The target was the proteic killer suppression protein from Chitinophagaceae.

Target sequence: MEIVFKNQELEDIFRTGKETGKPRYGQVIVKAFVKTVIILKRAPNTMLLTKLRSLHFEALKHDLKGYHSVRVNDQYRLVFKVVKKGLKVRIMVETIEIYSLEDYH

Starting minibinder: QEEVVEYLDENGNVTVYRLRAEGKRVIVRKYVANREAAEREKKKAREFLEEVSGPENEIEYSVYYATPEELEELLNQ

Modelled complex:
């Protein structure tokens, strides 16, 4: 799928594999985040994501209605939107718009 | 039970994707209308499997060349 970052910090981390300046997440989380984005980039569509139980791909509720998430590890989730372009009934283009990397609390 | 999706890949090639789940096992068949694109998609499928494969994810992912006529037959099932 196509990946679009709506978060410049996360885009920079994905491109370089590291945090600039003072660490916010730490190396373990950064590696897990990069791996997770690569999985989304290499996945053909979101229907496959629903079948990968370890990802915990889900629609979010309440104040994050309209967003989805996948698990990065036991502590963090990646929050994104799925944008679908219906060119025709048979053709579907999906884009993942990445917004945040969040602690589960 | 089986889901069929048609989409454009990054090079504008028409691709048909068939997805089936059998318990925890996921079976993926991807059909590409260009032989060279099919070979590149095989590499991408292998790289994807390396990222996702494990005890929690049993996934088969196969990529085939298919003629435009064969793609239409798949979509009309």
């Amino acid at each position: 799928m196509e990946i679009v970052f709506k978060n410049q910090e996360l885009e920079d981390i994905f491109r370089t594999g590291k945090e600039t300046g003072k660490p916010r997440y730490g190396q373990v989380i950064v590696k897990a985040f990069v791996k997770t984005v690569i999985i989304l980039k290499r996945a053909p569509n979101t229907m496959l994501l629903t079948k990968l139980r370890s990802l915990h791909f889900e629609a979010l509720k309440h104040d994050l209605k309209g967003y989805h998430s996948v698990r990065v590890n036991d502590q963090y989730r990646l929050v994104f939107k799925v944008v679908k372009k219906g060119l025709k009934v048979r053709i579907m283009v999906e884009t993942i718009e990445i917004y945040s990397l969040e602690d589960y609390h | 039970q089986e889901e069929v999706v048609e989409y454009l890949d990054e090079n504008g090639n028409v691709t048909v994707y068939r997805l089936r789940a059998e318990g925890k096992r996921v079976i993926v068949r991807k059909y590409v209308a260009n032989r060279e694109a099919a070979e590149r998609e095989k590499k991408k499928a292998r790289e994807f499997l390396e990222e996702v494969s494990g005890p929690e994810n049993e996934i088969e992912y196969s990529v085939y060349y298919a003629t435009p006529e064969e793609l239409e037959e798949l979509l009309n099932q």

Nothing here was measured at the bench: the structures and all effects on binding are computer predictions.

The first round made three mutations in the binder, p.Tyr7Thr/p.Lys30Arg/p.Leu75Ala. Tyr7, on the first strand, only grazed the target, Lys30 had no lasting contact, and Leu75 rested against target Arg90. The trio was predicted to strengthen binding and became the working design. Thr7 hydrogen-bonded to the backbone of target Met92, Arg30 stayed unengaged, and Ala75 scarcely reached Arg90. No single mutation could be given the credit.

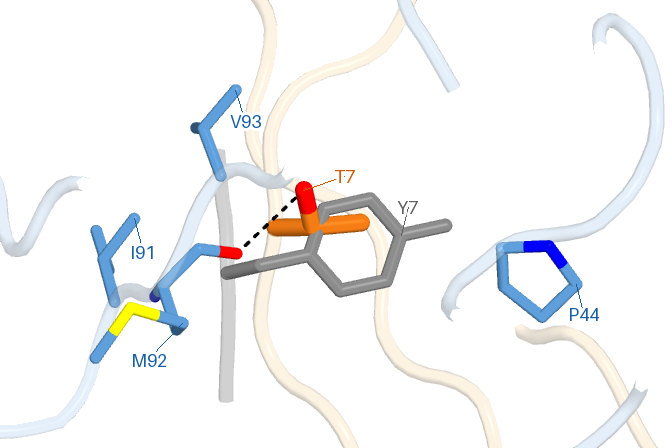
The p.Tyr7Thr site, with the old side chain in gray, the new one in orange, and target Pro44, Ile91, Met92 and Val93 in blue. Here and below, any dashes link polar atoms that lie close in one sampled model; some don't hold up in repeat predictions, and the text doesn't count them.

Next came p.Glu6Ala. The binder's Glu6 lay against target Arg90 and Ile91, formed a salt bridge with that arginine, and shared a backbone hydrogen bond with target Met92. Predicted binding hardly moved, so Glu6 stayed. Alanine lost Arg90 but kept Ile91 and the backbone bond, suggesting that the salt bridge was dispensable.

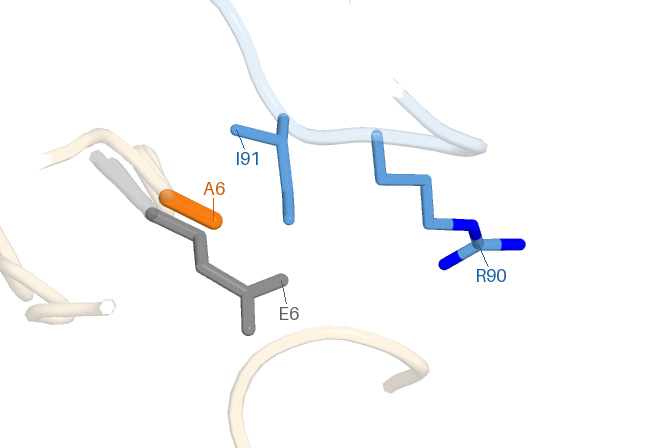
The p.Glu6Ala mutation beside target Arg90 and Ile91.

Round three combined p.Glu3Trp/p.Lys24Met/p.Ile59Met. Glu3 touched target Met47, the loop residue Lys24 brushed target Arg53, and Ile59 just reached target Leu48 and Leu52. The set left predicted binding about the same and was dropped. Trp3 added target Lys51 and Met59 settled against Leu52, while Met24 found no partner. The added contacts brought no evident net benefit.

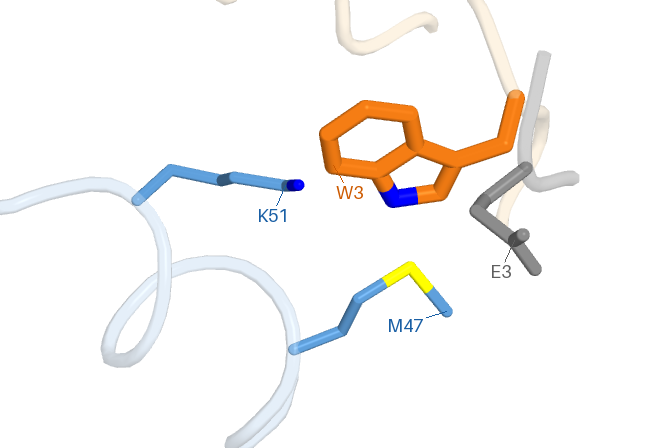
The p.Glu3Trp mutation with target Met47 and Lys51.

In round four, p.Thr15Ser removed a methyl group from a second-strand residue with no stable hold on the target. This was predicted to strengthen binding, and it joined the working design. Serine had no steady contact either, but binder Leu19, Val28 and Glu51 picked up target Met47, Leu48 and Ile38, respectively. Any benefit was probably indirect, perhaps a small shift in how the binder sat.

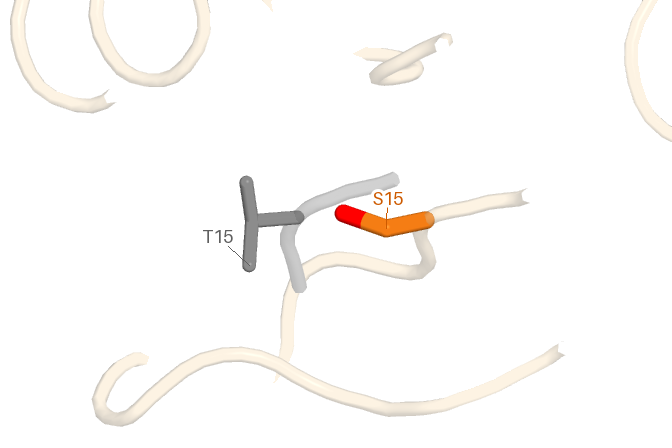
The p.Thr15Ser site, with no target residue near enough to draw.

Round five tried p.Glu6Phe, replacing the glutamate that paired with target Arg90 and touched Ile91. Binding was predicted to weaken, and the mutation was set aside. The ring lay against both residues and the backbone bond survived, but binder Val28 and Glu51 lost contacts elsewhere. Since alanine had been tolerated, the rigid bulk of the ring seemed a likelier cause than the missing charge.

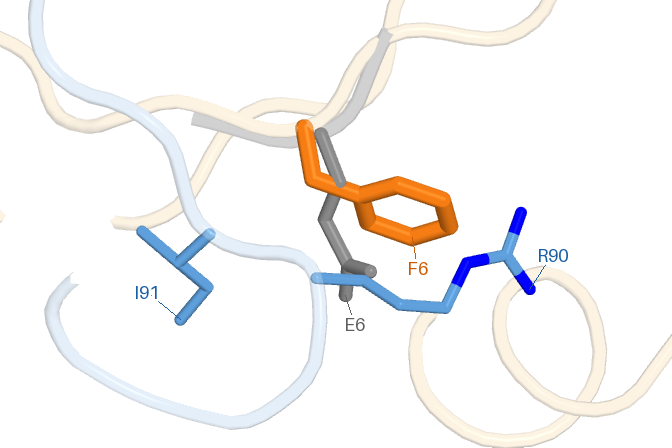
Target Arg90 and Ile91 around p.Glu6Phe.

With p.Glu51Lys, round six reversed a charge on the binder's first helix, where Glu51 touched target Ile38 and formed a salt bridge with target Arg42. The prediction was weaker binding, so glutamate remained. The lysine reached target Ile38 and Ile39, but the bridge was gone and binder Lys44 now sat near Arg42. Extra positive charge probably suited this arginine's surroundings poorly.

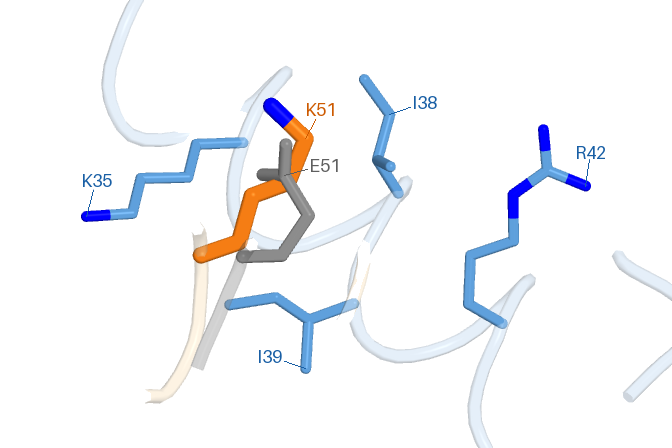
The p.Glu51Lys mutation among target Lys35, Ile38, Ile39 and Arg42.

Round seven moved to the second helix with p.Asn76Trp, at an asparagine that hydrogen-bonded to target Arg90. It was predicted to weaken binding and went no further. Tryptophan made no lasting target contact, so the swap apparently gave up a polar interaction without burying the large ring against the target in return.

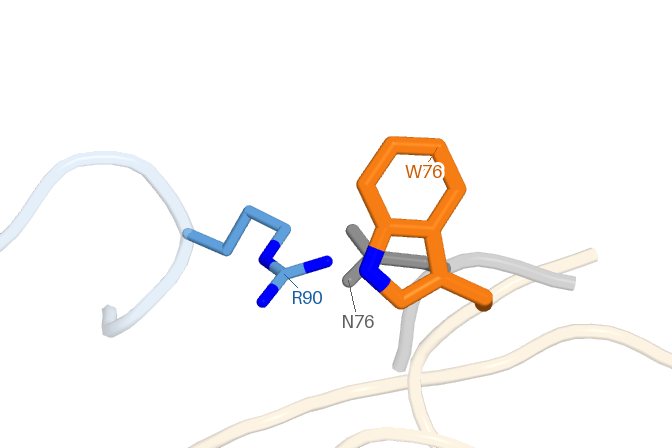
The p.Asn76Trp mutation and target Arg90.

Round eight paired p.Leu8Glu/p.Val28Ile. Binder Leu8 nestled against target Leu87 and Ile91, and Val28 against target Leu48. Predicted binding fell sharply, and neither was kept. Ile28 still met Leu48, but Glu8 only skimmed target Lys88 and Ile91, and the first strand lost its hydrogen bonds to target Met92. A charge on a hydrophobic patch may have loosened that strand, though the two mutations were not tested apart.

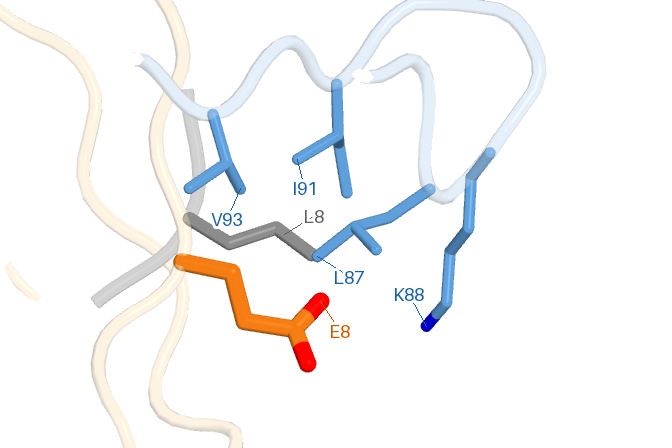
The p.Leu8Glu mutation near target Leu87, Lys88, Ile91 and Val93.

In round nine, p.Val52Tyr enlarged a first-helix residue that leaned on target Ile39. The model predicted weaker binding, leaving the working design unchanged. Tyrosine added contact with target Leu52 and a hydrogen bond to target Ser54, yet binder Phe48 lost target Ala43 and binder Glu51 lost its salt bridge. Making room for the ring may have displaced its neighbors on the helix.

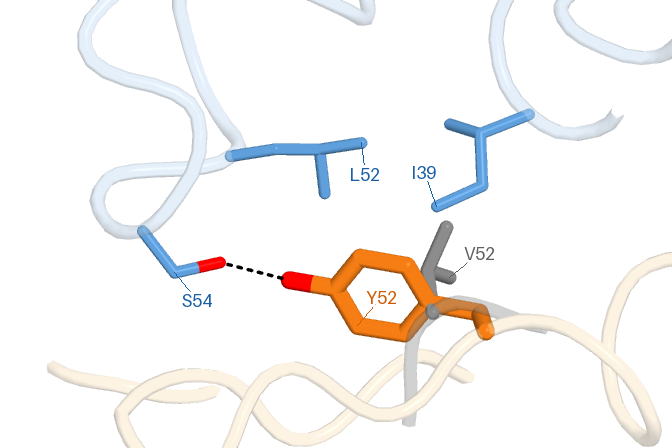
Target Ile39, Leu52 and Ser54 around p.Val52Tyr.

Round ten introduced p.Tyr17Leu on the second strand, where tyrosine lay against target Pro44. This was predicted to weaken binding and was discarded. Leucine still touched the proline, while binder Val5 slipped away from target Asn45 and Met47. Aromatic rings often stack well on proline, and a branched side chain may have been a poorer match.

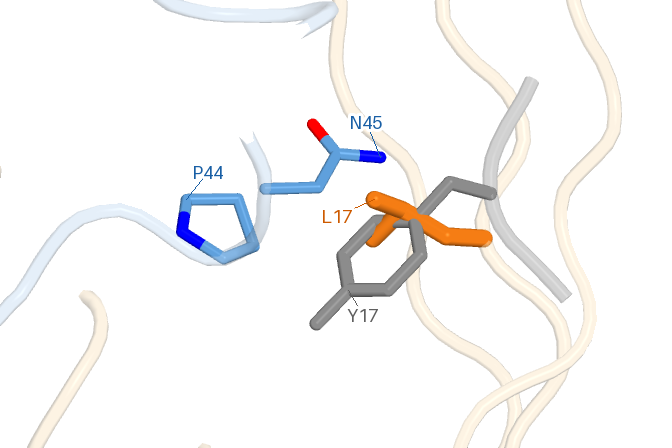
The p.Tyr17Leu mutation beside target Pro44 and Asn45.

Round eleven made p.Tyr17Phe/p.Leu19Ile, changing both that tyrosine and the leucine that touched target Met47 and Leu48. Together they were predicted to strengthen binding greatly, and both entered the working design. The new side chains kept the same partners, so the contacts did not explain the gain. Shedding a hydroxyl or moving a branch might have improved the hydrophobic fit.

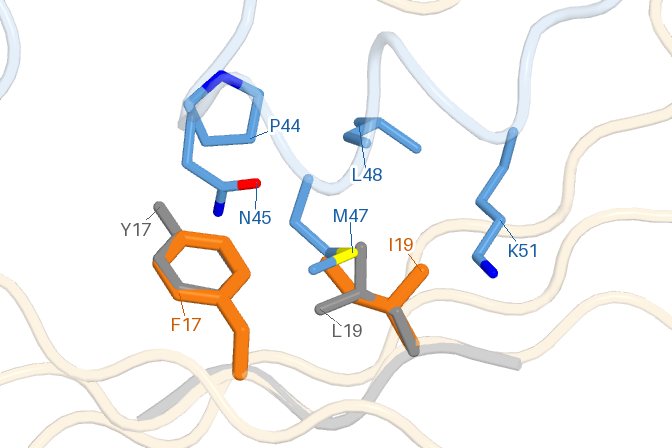
The p.Tyr17Phe/p.Leu19Ile pair with target Pro44, Asn45, Met47, Leu48 and Lys51.

The twelfth round tested p.Thr7Glu, at the threonine hydrogen-bonded to the backbone of target Met92. Weaker binding was predicted, and Thr7 stayed. Glutamate made only glancing contacts, and neighboring binder Glu6 lost both target Ile91 and its own backbone bond to Met92. The likely cost was a disturbed pairing between the first strand and the target.

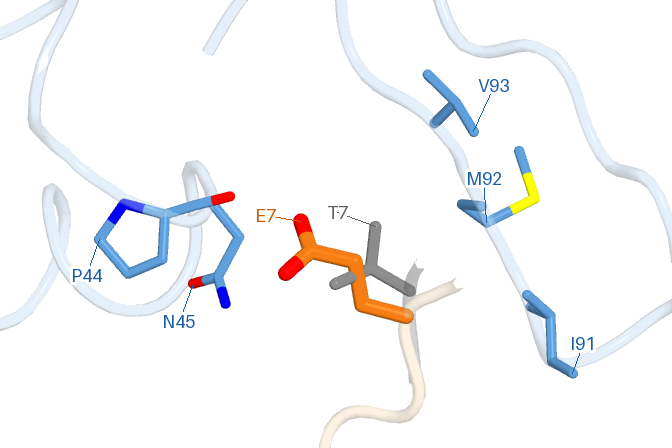
The p.Thr7Glu mutation near target Pro44, Asn45, Ile91, Met92 and Val93.

In round thirteen, p.Val52Ala trimmed the valine resting on target Ile39. The mutation was predicted to strengthen binding and was carried forward. Alanine still reached Ile39, although binder Thr7 lost its hydrogen bond. Taken with the tyrosine result, this suggested that a small residue here let the helix sit more comfortably.

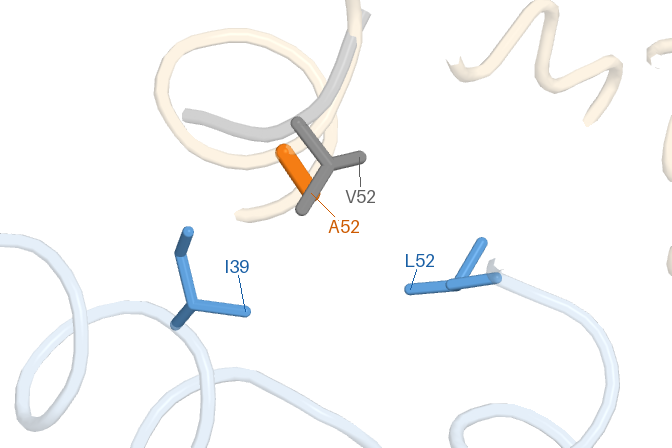
The p.Val52Ala mutation with target Ile39 and Leu52.

Round fourteen applied p.Phe17Leu/p.Ile19Leu to the residues covering target Pro44, Met47 and Leu48. A large loss of predicted binding ruled the pair out. Leu17 held on to Pro44, but Leu19 touched only Met47. Removing the ring while loosening contact with Leu48 probably left this hydrophobic patch less well covered.

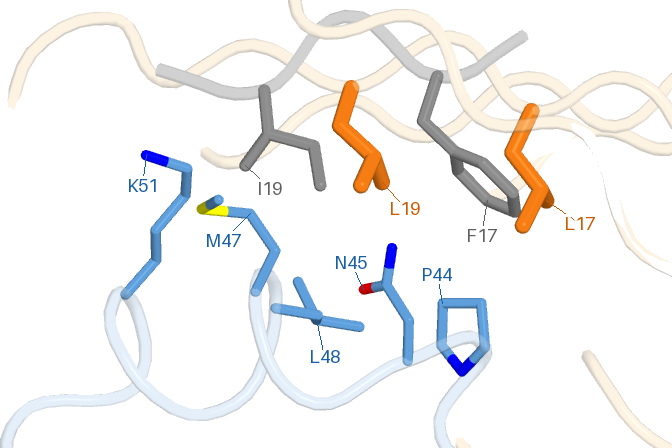
Target Pro44, Asn45, Met47, Leu48 and Lys51 around p.Phe17Leu/p.Ile19Leu.

Round fifteen tried p.Glu6Met, again replacing the salt-bridging glutamate beside target Arg90 and Ile91. Binding was predicted to stay much the same, and the working design kept Glu6. Methionine touched both residues and preserved the backbone bond to target Met92. Like alanine, this flexible, neutral side chain implied that the position did not need a charge.

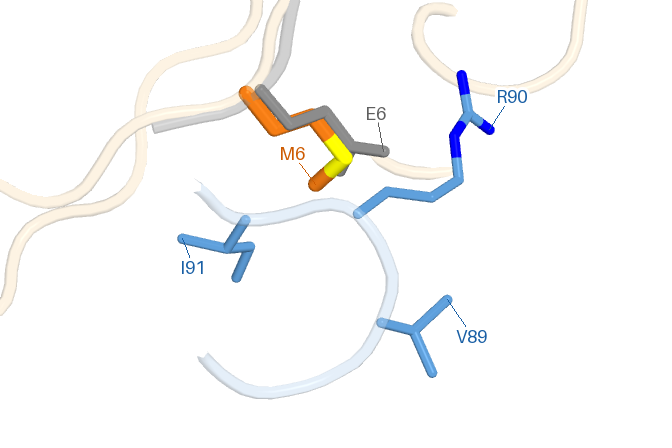
The p.Glu6Met mutation beside target Val89, Arg90 and Ile91.

In round sixteen, p.Phe48Leu altered the first-helix phenylalanine seated against target Arg42, Ala43 and Leu48. It was predicted to weaken binding severely and was rejected. The new leucine touched target Ile39, Arg42 and Ala43 but no longer reached the target's Leu48, so it was probably too small to fill the space left by the ring.

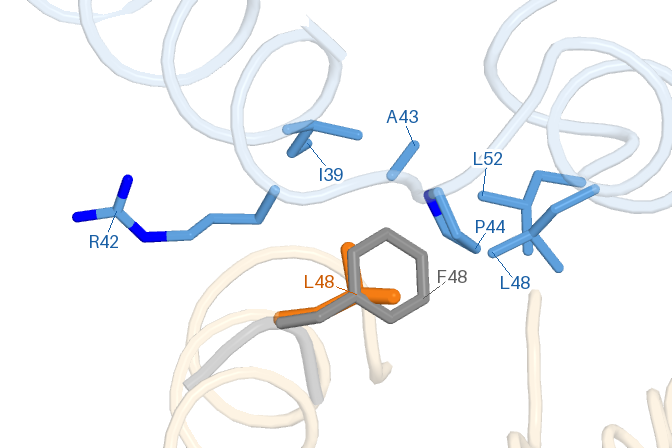
The p.Phe48Leu mutation among target Ile39, Arg42, Ala43, Pro44, Leu48 and Leu52.

Round seventeen, p.Phe48Tyr, added a hydroxyl to the same ring amid target Arg42, Ala43 and Leu48. Predicted binding dropped steeply, so phenylalanine stayed. Tyrosine retained those partners and gained target Ile39, but binder Glu47 lost its hold on Arg42. Burying a hydroxyl among nonpolar groups is costly, which may explain why so similar a residue fared so poorly.

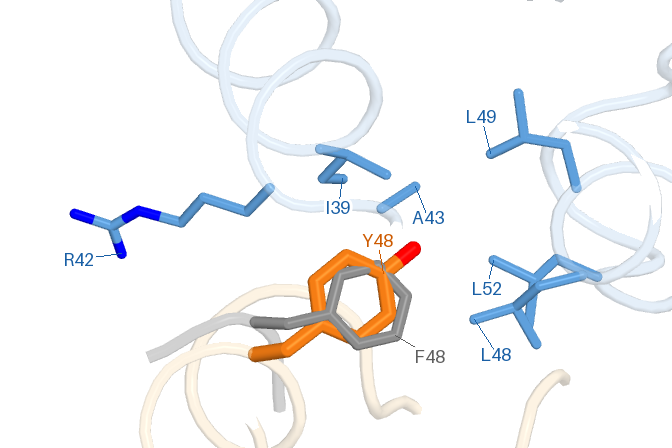
The p.Phe48Tyr mutation among target Ile39, Arg42, Ala43, Leu48, Leu49 and Leu52.

Round eighteen took p.Ile19Leu alone, at the isoleucine touching target Met47 and Leu48. It made no appreciable difference to predicted binding, and Ile19 was retained. Leucine kept both contacts. With Phe17 present, either isomer seemed to serve, pointing to p.Tyr17Phe as the main source of the gain in round eleven.

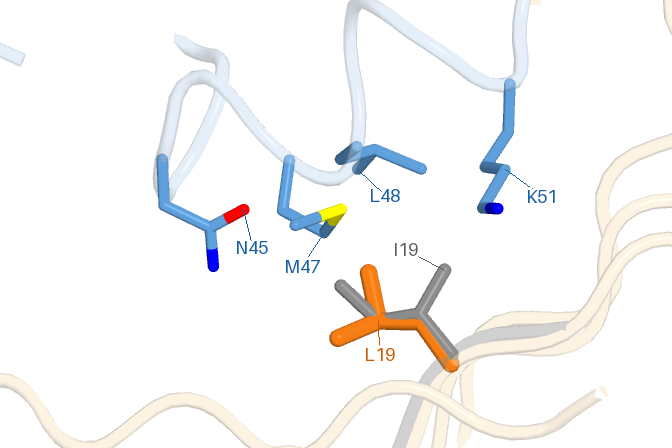
The p.Ile19Leu mutation with target Asn45, Met47, Leu48 and Lys51.

Round nineteen made p.Phe17Leu alone, replacing the ring on target Pro44. Binding was predicted to weaken, and Phe17 stayed. Leucine still met the proline, again suggesting that a flat aromatic face fitted it better. The loss was smaller than in round fourteen, so Ile19 may have mattered more once the ring was gone.

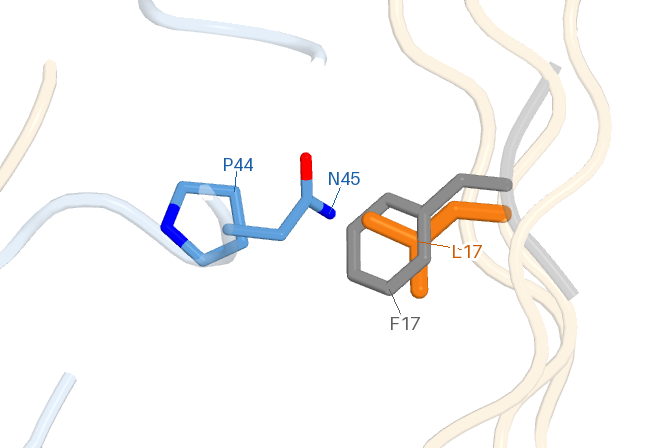
Target Pro44 and Asn45 beside p.Phe17Leu.

The best design was therefore the one from round thirteen, carrying p.Tyr7Thr/p.Thr15Ser/p.Tyr17Phe/p.Leu19Ile/p.Lys30Arg/p.Val52Ala/p.Leu75Ala. It was predicted to bind far more strongly than the starting minibinder, and its interface was modeled with confidence.

Final sequence: QEEVVETLDENGNVSVFRIRAEGKRVIVRRYVANREAAEREKKKAREFLEEASGPENEIEYSVYYATPEELEELANQ

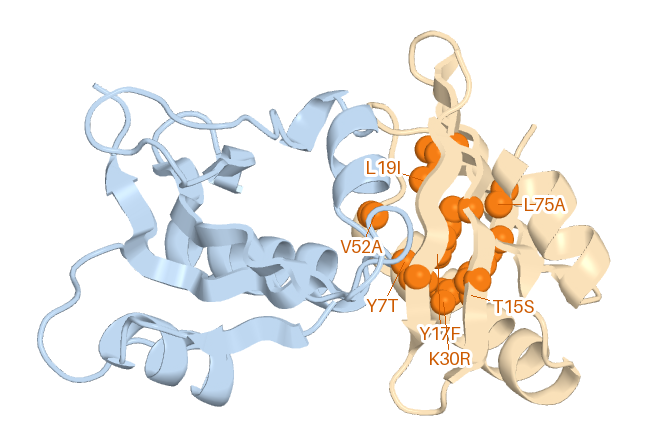
The final complex, with the target in pale blue, the binder in pale orange, and side chains that differ from the start as orange spheres.

Against this target, the predictions favored a closely fitted hydrophobic center: binder Phe48 against target Arg42, Ala43 and Leu48, binder Phe17 on target Pro44, and isoleucine or leucine at binder position 19 over target Met47 and Leu48. Facing target Ile39, binder position 52 did best with a small alanine.

They also favored a first strand bonded to the backbone of target Met92, with threonine at binder position 7 and probably a hydrophobic residue at 8, while position 6 accepted glutamate, alanine or methionine. The target's arginines were better served by polar partners, with binder Glu51 near Arg42 and binder Asn76 near Arg90.

The binder choices to avoid, by these predictions, were leucine or tyrosine at 48, leucine at 17, bulky rings at 6, 52 or 76, lysine at 51, and glutamate at 7 and probably 8. Fit appeared to matter more than reach, since larger side chains repeatedly added contacts without improving predicted binding.